The target is an acetyltransferase from Streptomyces.

Target sequence: MEVRVGYPKIRRITAGDTLRILCGDEALTHRVSAVKEYDSFTALLDAEDPAAIGGMDMTRDELVAAIREIYPPEKEALGVFALHLAPTRAVG

Starting nanobody, numbered sequentially along the chain: QVQLQESGGGLVQPGGSLRLSCAASGTDARLKAVGWYRQAPGKERELVASIIGGIPIDYAESVEGRFTISRDNVKNTLYLQMNSLKPEDTAMYYCRDFLRLSWGQGTQVTVSS

Backbone model:
Amino acid sequence: MEVRVGYPKIRRITAGDTLRILCGDEALTHRVSAVKEYDSFTALLDAEDPAAIGGMDMTRDELVAAIREIYPPEKEALGVFALHLAPTRAVG
Amino acid sequence: QVQLQESGGGLVQPGGSLRLSCAASGTDARLKAVGWYRQAPGKERELVASIIGGIPIDYAESVEGRFTISRDNVKNTLYLQMNSLKPEDTAMYYCRDFLRLSWGQGTQVTVSS
Repeated sequence: MEVRVGYPKIRRITAGDTLRILCGDEALTHRVSAVKEYDSFTALLDAEDPAAIGGMDMTRDELVAAIREIYPPEKEALGVFALHLAPTRAVG
Repeated sequence: QVQLQESGGGLVQPGGSLRLSCAASGTDARLKAVGWYRQAPGKERELVASIIGGIPIDYAESVEGRFTISRDNVKNTLYLQMNSLKPEDTAMYYCRDFLRLSWGQGTQVTVSS
């Protein structure tokens, strides 16, 4: 899963779209399996699987604190998008 | 307490690539919530990318699809893979720990022919 705010290009993403993710020198294609929009990051945290978000033994309080360091609350007015991804096999 | 040290900056031509590293040290060097910022000449420092918990959270719109943030939890090192570099990517790049509110000293990236 990845998280974005609702810039115009993010708002055009739908389930079934493919995203090319660069990881080091390797380009991996991921399929968007679901797009979920939330009014806030806390709404996202309440709705999404905590294990998928805090896989480094982070508490919810730590997650919220870190998010507040990078986003003022007014950025949430763009909408907060959870992009659920599944790897696809790049053929050829 | 954590100490952060960036490396990997340099001079590169447009279209080139660089990989930045941010090594953590100290009494607890685990990087749970970390990111990269940059500051270009005459501009404010801006968030480039972050990884919080197990997931990347938001890339700057100008770098989406070209830069990739990653983390090595064994080496306690944060990376930024920068591909398809443009002159507008020229900046001092800093890493930051969001829980301990620590900054690295920065590494210069210059994209010029």

All structures and binding effects here are computed estimates that only experiments could confirm.

## Step 1: A33S and Y59D

Q: Is the variant with A33S and Y59D predicted to bind less well than the starting design, our first reference?

A: Yes, less well, so both replacements are dropped. The binder's Ala33, in CDR1, grazes target Met58 and Ala66, while its Tyr59, in CDR2, rests against target Arg4. Both positions become more polar, and one loses an aromatic ring. The variant cannot be placed reliably on the target, so contacts cannot tell us which replacement does the damage.

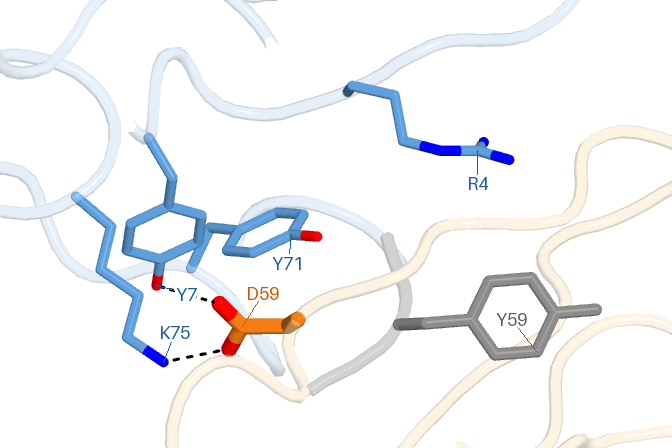
Y59D near target Arg4, Tyr7, Tyr71 and Lys75, with the old side chain gray, the new one orange and target residues blue. Here and below, any dashes link polar atoms that lie close in one sampled model; the discussion ignores those that don't recur across predictions.

## Step 2: S50R and P56E

Q: True or false: S50R with P56E would boost the binder's predicted affinity.

A: False; it falls sharply. In the reference's CDR2, Ser50 just reaches target Ile70 and Pro56 lies against target Glu2. No dependable pose emerges for the variant. A bulky arginine might crowd Ile70, or the new glutamate might repel Glu2, but neither replacement is tested alone.

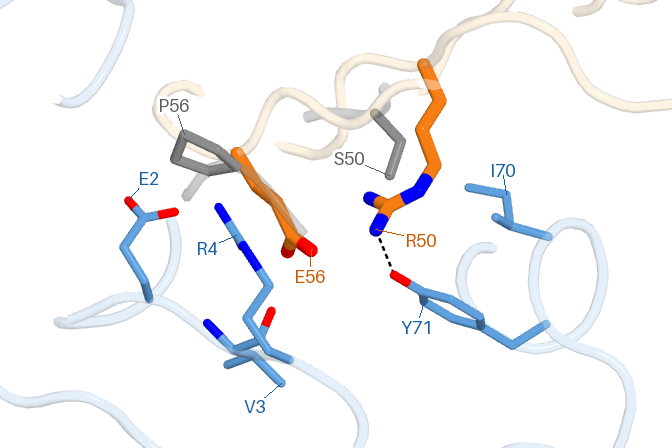
S50R and P56E with target Glu2, Val3, Arg4, Ile70 and Tyr71.

## Step 3: G54D and L101I

Q: If we introduce G54D and L101I, should we expect the binder to improve?

A: No, expect no meaningful change, and the reference stays. In CDR2, Gly54 makes a backbone hydrogen bond with target Ile53, whereas aspartate finds no lasting partner. In CDR3, isoleucine meets target Glu69 as leucine does. Elsewhere, binder Ile57 gains a hydrogen bond to target Tyr71 and binder Asp58 loses one to target Val3, so gains may offset losses.

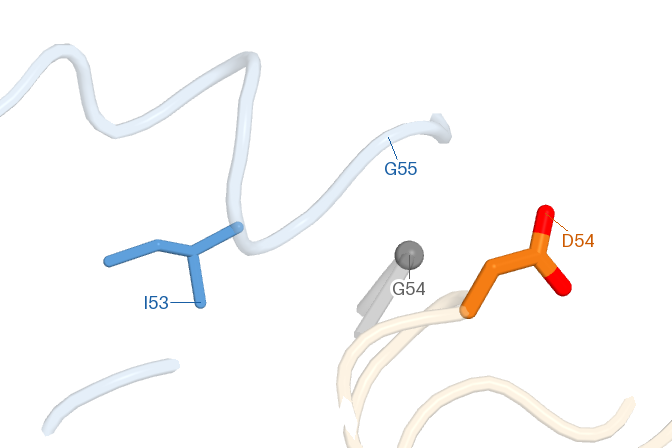
G54D beside target Ile53 and Gly55.

## Step 4: A33L and G53L

Q: How does the variant with A33L and G53L compare with the reference in predicted affinity?

A: It falls short. Binder Ala33 and Gly53, in CDR1 and CDR2, both sit at the edge of target Met58, and the glycine also skims target Ile53 and Met56. Two leucines may be too much nonpolar bulk here, although the variant's pose is too uncertain to check that idea.

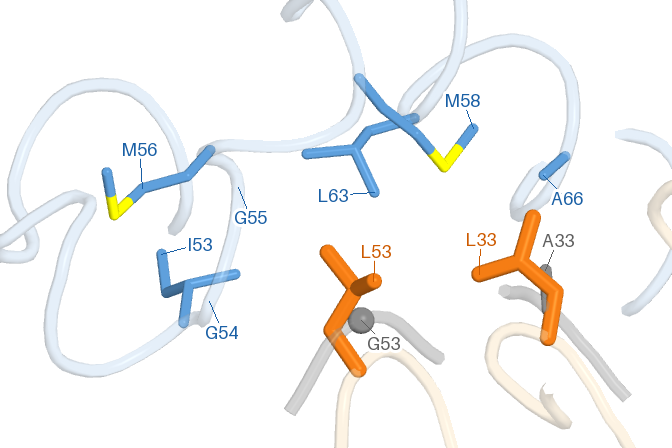
A33L and G53L among target Ile53, Met56, Met58, Leu63 and Ala66.

## Step 5: I52L and I57P

Q: Does modelled binding survive I52L and I57P intact?

A: No, it weakens. Both CDR2 isoleucines cover hydrophobic surface: Ile52 meets Ala66, Ile67 and Ile70 on a target helix, and Ile57 meets target Val3, Phe41 and Tyr71. Leucine branches differently, while proline restricts the backbone and removes its hydrogen bond donor. Either could spoil the fit, and there is no trustworthy pose to decide between them.

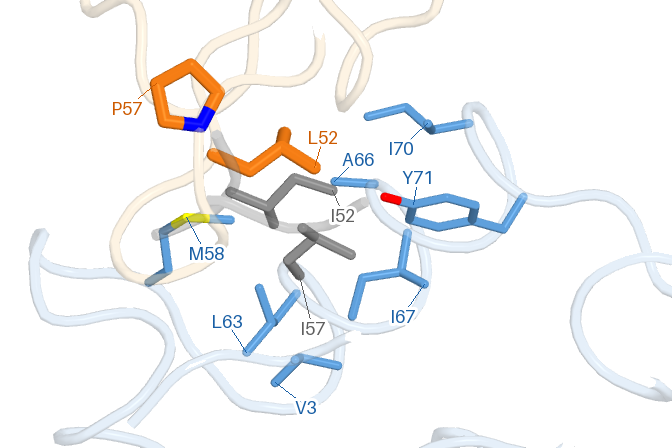
I52L and I57P with target Val3, Ala66, Ile67, Ile70 and Tyr71.

## Step 6: I55V

Q: Does I55V reduce computed binding to the target?

A: No, binding holds at about the same level, and the starting design remains the reference. In CDR2, Ile55 contacts target Met1 and Ile53. Valine, one carbon smaller, keeps Ile53 and exchanges Met1 for target Glu2. In this setting, either branched hydrophobic side chain seems to serve.

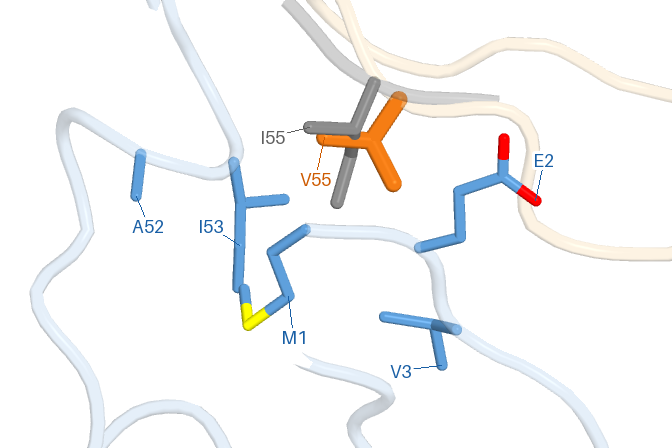
I55V near target Met1, Glu2, Val3 and Ile53.

## Step 7: A33Q and L101S

Q: Is the variant with A33Q and L101S expected to bind less well than the reference?

A: Yes, less well, and its position on the target is unresolved. Glutamine puts a long polar side chain where alanine brushes target Met58 and Ala66, and serine removes much of the CDR3 side chain that meets target Glu69. Serine, leucine and glutamine at binder position 33 have now all accompanied declines. That suggests a preference for alanine, though each came with a second replacement.

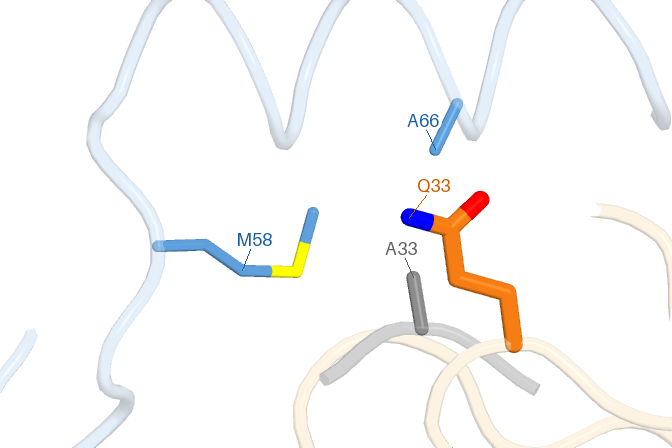
A33Q beside target Met58 and Ala66.

## Step 8: L31D

Q: True or false: L31D would raise the binder's modelled affinity.

A: False; it stays about level, and the replacement is not kept. Leu31, in CDR1, only grazes target Met56, and aspartate makes no persistent contact. Elsewhere, backbone hydrogen bonds to target Val3 and Ile53 disappear while contacts with target Asp57 and Ile70 form. This side chain probably contributes little directly.

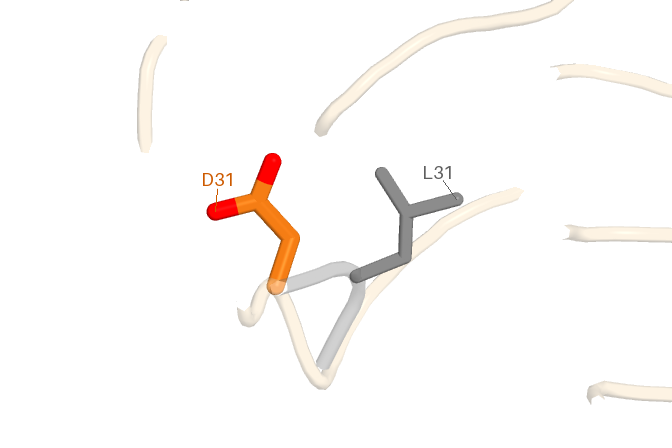
L31D, with no target residue close enough to draw.

## Step 9: L101M

Q: Should we expect L101M to improve the binder?

A: No, expect much the same binding, so leucine stays. Methionine lies against target Glu69 just as Leu101 does, and no other contact changes. Exchanging a branched nonpolar side chain for a flexible one appears to matter little at this CDR3 position.

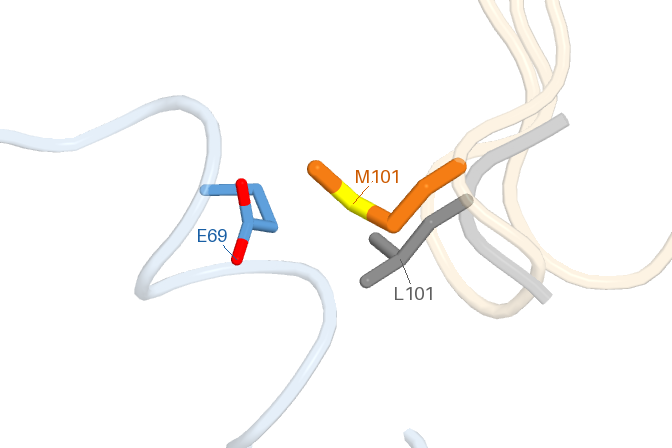
L101M next to target Glu69.

## Step 10: I55V and P56F

Q: How does predicted affinity with I55V and P56F compare with that of the reference?

A: The variant outperforms it and becomes the new reference. Where Pro56 touches only target Glu2, phenylalanine reaches a hydrophobic cluster of target Val3, Phe41, Leu63 and Ile67. Binder Val55 nestles against target Met1, Val3 and Ile53 and forms a backbone hydrogen bond with Val3. Binder Asp58 gives up its own bond to Val3 but gains a salt bridge with target Arg4 and a hydrogen bond to target Tyr7.

Since I55V alone changes little in step 6, burying the aromatic ring is the likely source of the gain, though valine may help the loop rearrange.

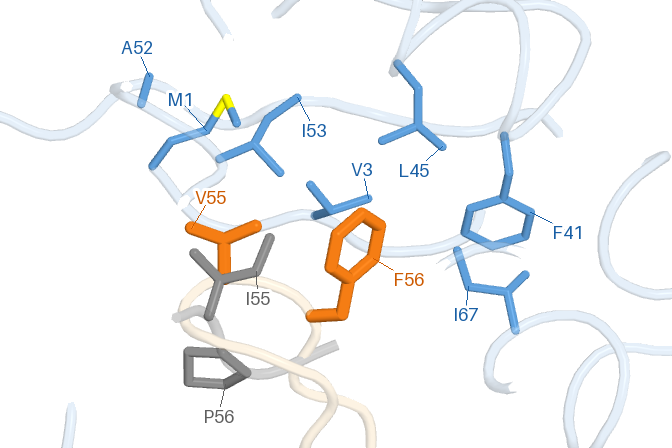
I55V and P56F with target Met1, Val3, Phe41, Ile53 and Ile67.

## Step 11: V55N

Q: Does computed binding come through V55N intact?

A: No, it weakens. Asparagine hydrogen bonds to the backbone of target Ala52, and its own backbone pairs with target Ile53. However, valine's contacts with target Met1 and Val3 are gone, including the backbone bond, and binder Phe56 loses touch with target Leu63. The new polar bonds apparently cannot make up for valine's fit against the target strand.

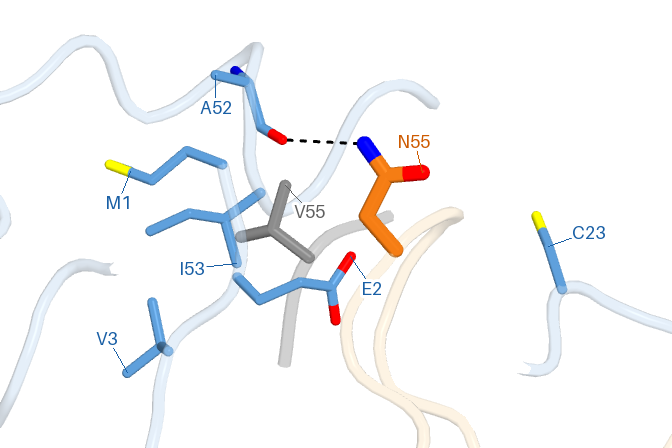
V55N near target Met1, Val3, Ala52 and Ile53.

## Step 12: V55D

Q: Does V55D reduce predicted binding?

A: Yes, by a large margin. Aspartate makes only glancing contacts around target Met1 and Ile53 and lacks valine's backbone bond with target Val3. Binder Asp58 also loses its hydrogen bond to target Tyr7. A charge is costly to strip of water, and this one sits near target Glu2, which may explain why the decline is so steep.

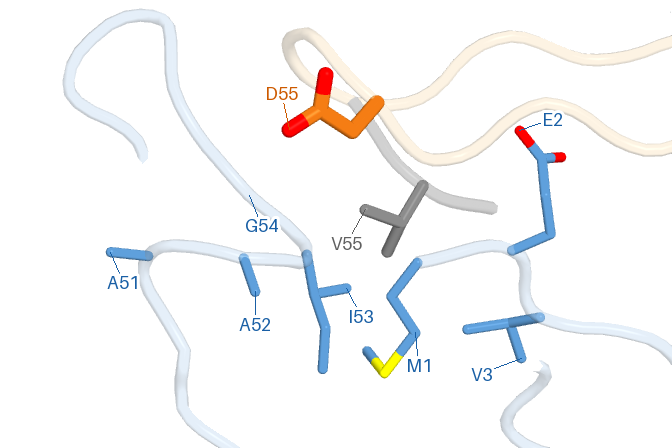
V55D near target Met1, Glu2, Val3, Ala52 and Ile53.

## Step 13: D28T and V55I

Q: Is the variant with D28T and V55I modelled to bind less well than the reference?

A: Yes, less well. The local contacts do not explain it: CDR1 position 28 has no regular target partner before or after, and Ile55 keeps all of valine's partners. Farther along, binder Asp58 loses its links to target Arg4 and Tyr7. The larger isoleucine might nudge the loop now that binder Phe56 is present, but D28T cannot be ruled out.

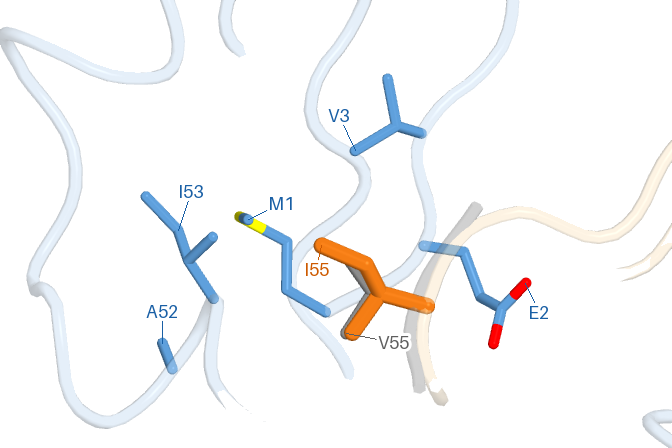
V55I beside target Met1, Glu2, Val3 and Ile53.

## Step 14: R30Y and F56R

Q: True or false: R30Y with F56R would boost computed affinity.

A: False; it goes down. In CDR1, Tyr30 replaces arginine's faint contact with target Met56 with a hydrogen bond to target Asp57. In CDR2, Arg56 leaves the hydrophobic cluster for a salt bridge with target Glu2, and binder Val55 loses its backbone bond to target Val3. Vacating the cluster plausibly costs more than the new polar contacts return, though the two replacements are not separated.

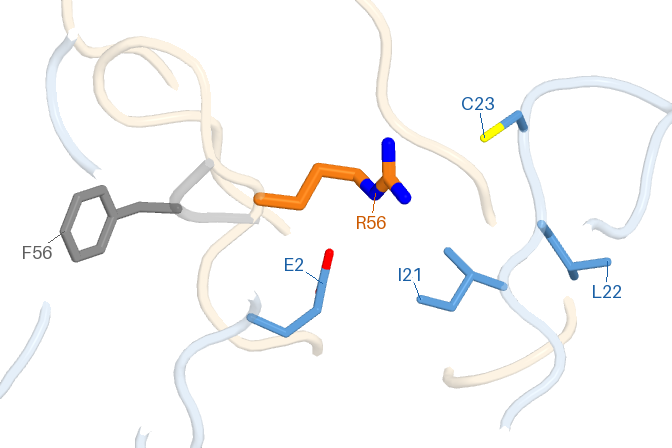
F56R with target Glu2, Ile21, Leu22 and Cys23, the old binder laid onto the new pose.

## Step 15: I52L and V55I

Q: If we introduce I52L and V55I, should we expect tighter binding?

A: No, expect a decline. Binder Leu52 stays on target Ala66, Ile67 and Ile70, exchanging Met58 for Leu63. Binder Ile55 keeps the backbone bond to target Val3, but its side chain leaves target Met1 and Val3 and picks up Met56. As in step 13, binder Asp58 loses its links to target Arg4 and Tyr7, which casts suspicion on the shared V55I without isolating it.

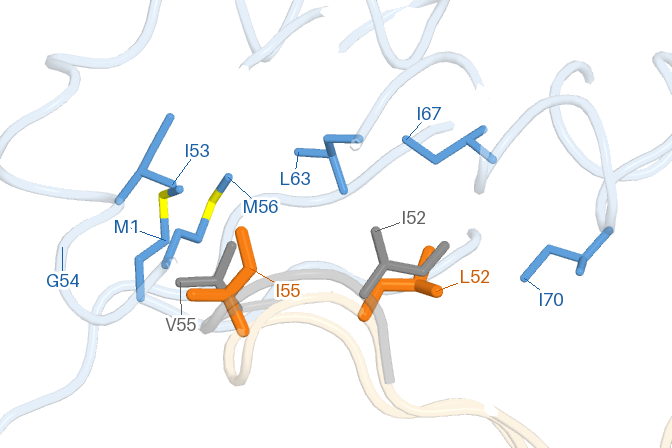
I52L and V55I among target Met1, Ile53, Met56, Leu63, Ile67 and Ile70.

## Step 16: G53N

Q: Where does the G53N variant stand against the reference in predicted affinity?

A: It comes out ahead and becomes the reference. Binder Gly53 only skims the target loop at Gly55, Met56 and Met58. Asparagine hydrogen bonds to the backbone of target Ile53 and Gly54 and rests against Gly54 and Met58. An amide suits exposed backbone, and these bonds probably drive the gain. It comes despite lost salt bridges from binder Lys32 to target Glu62 and from binder Asp58 to target Arg4.

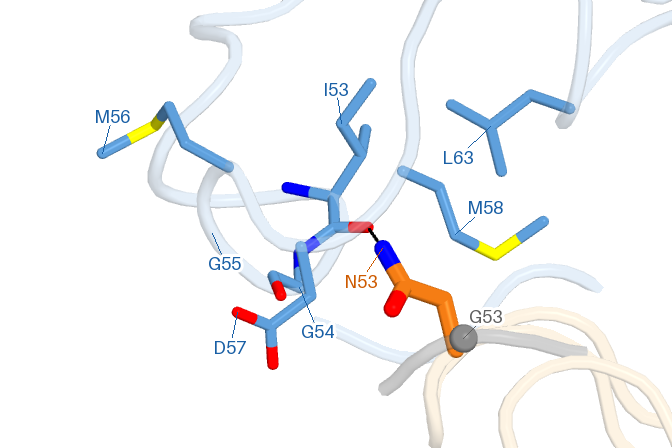
G53N beside target Ile53, Gly54, Gly55, Met56 and Met58.

## Step 17: K32P and V34A

Q: Does modelled binding survive K32P and V34A intact?

A: Yes, and it improves, so both CDR1 replacements are carried forward. Pro32 keeps lysine's contact with target Asp57 and Met58, though not its hydrogen bond to the Asp57 backbone. Binder position 34 has no stable target contact either way, but binder Ala33 now settles against target Met58. Proline may stiffen the loop in a useful shape, or the smaller Ala34 may let it shift; this step cannot apportion the credit.

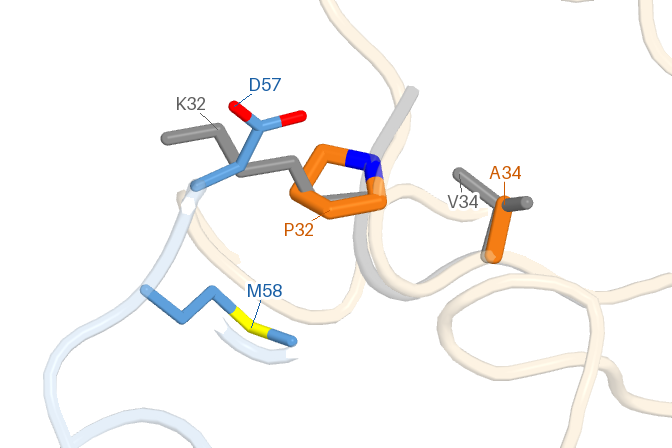
K32P and V34A with target Asp57 and Met58.

## Step 18: Y59D and L101K

Q: Do Y59D and L101K reduce predicted binding?

A: No, it holds about steady, and the reference is unchanged. Binder Tyr59 is by now only marginally in touch with the target, and aspartate is similarly loose near target Tyr7, Lys9 and Lys75. Binder Lys101 forms a salt bridge with target Glu69, while binder Glu64 loses one with target Arg4. These may cancel, or each may be worth little in competition with water.

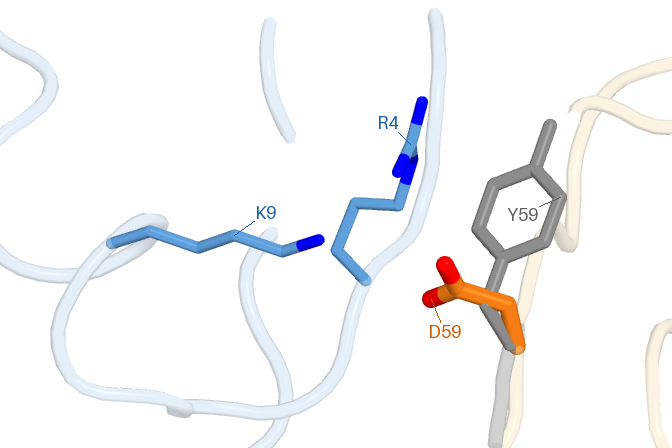
Y59D near target Arg4 and Lys9.

## What this target wants

The best design is the one from step 17, which carries K32P, V34A, G53N, I55V and P56F. It is predicted to bind far better than the start, with a confidently modelled interface.

Final sequence: QVQLQESGGGLVQPGGSLRLSCAASGTDARLPAAGWYRQAPGKERELVASIINGVFIDYAESVEGRFTISRDNVKNTLYLQMNSLKPEDTAMYYCRDFLRLSWGQGTQVTVSS

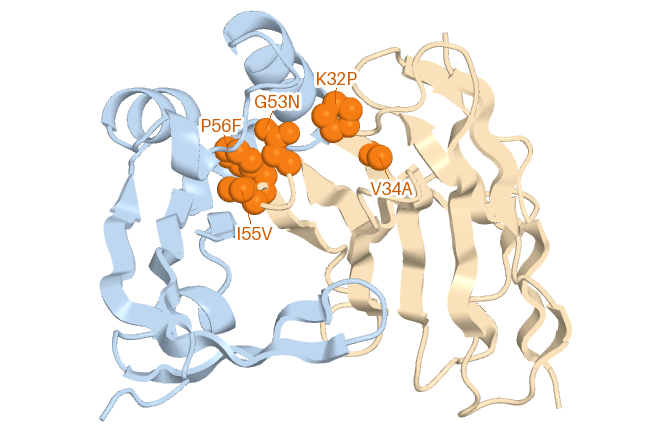
The final complex, with the target pale blue, the binder pale orange and side chains that differ from the start as orange spheres.

The predictions favor an interface built around hydrophobic CDR2 side chains. Binder position 56 does best with an aromatic ring, which in the final model sits among target Val3, Phe41, Leu44, Ile53 and Ile67. Beside it, position 55 favors a compact valine whose backbone pairs with target Val3. Binder Ile57 also pairs with that strand, and binder Ile52 covers the target helix at Ala66, Ile67 and Ile70.

Around this core, the models favor asparagine at binder position 53 to bond with the target loop's backbone, and the CDR1 combination of Pro32, Ala33 and Ala34, which presents its first two residues to target Met58. Binder Asp58 supplies polar links to target Tyr7 and Lys75. CDR3 gathers around target Glu69, where binder Arg96 forms a salt bridge and position 101 tolerates leucine, isoleucine, methionine or lysine.

The predictions argue most clearly against asparagine and especially aspartate at binder position 55. On the weaker evidence of paired replacements, they also discourage a charge at 56, arginine at 50, leucine at 52, proline at 57, replacing Ala33, and restoring Ile55 beside Phe56. They offer no support for trading buried hydrophobic contact for an extra salt bridge.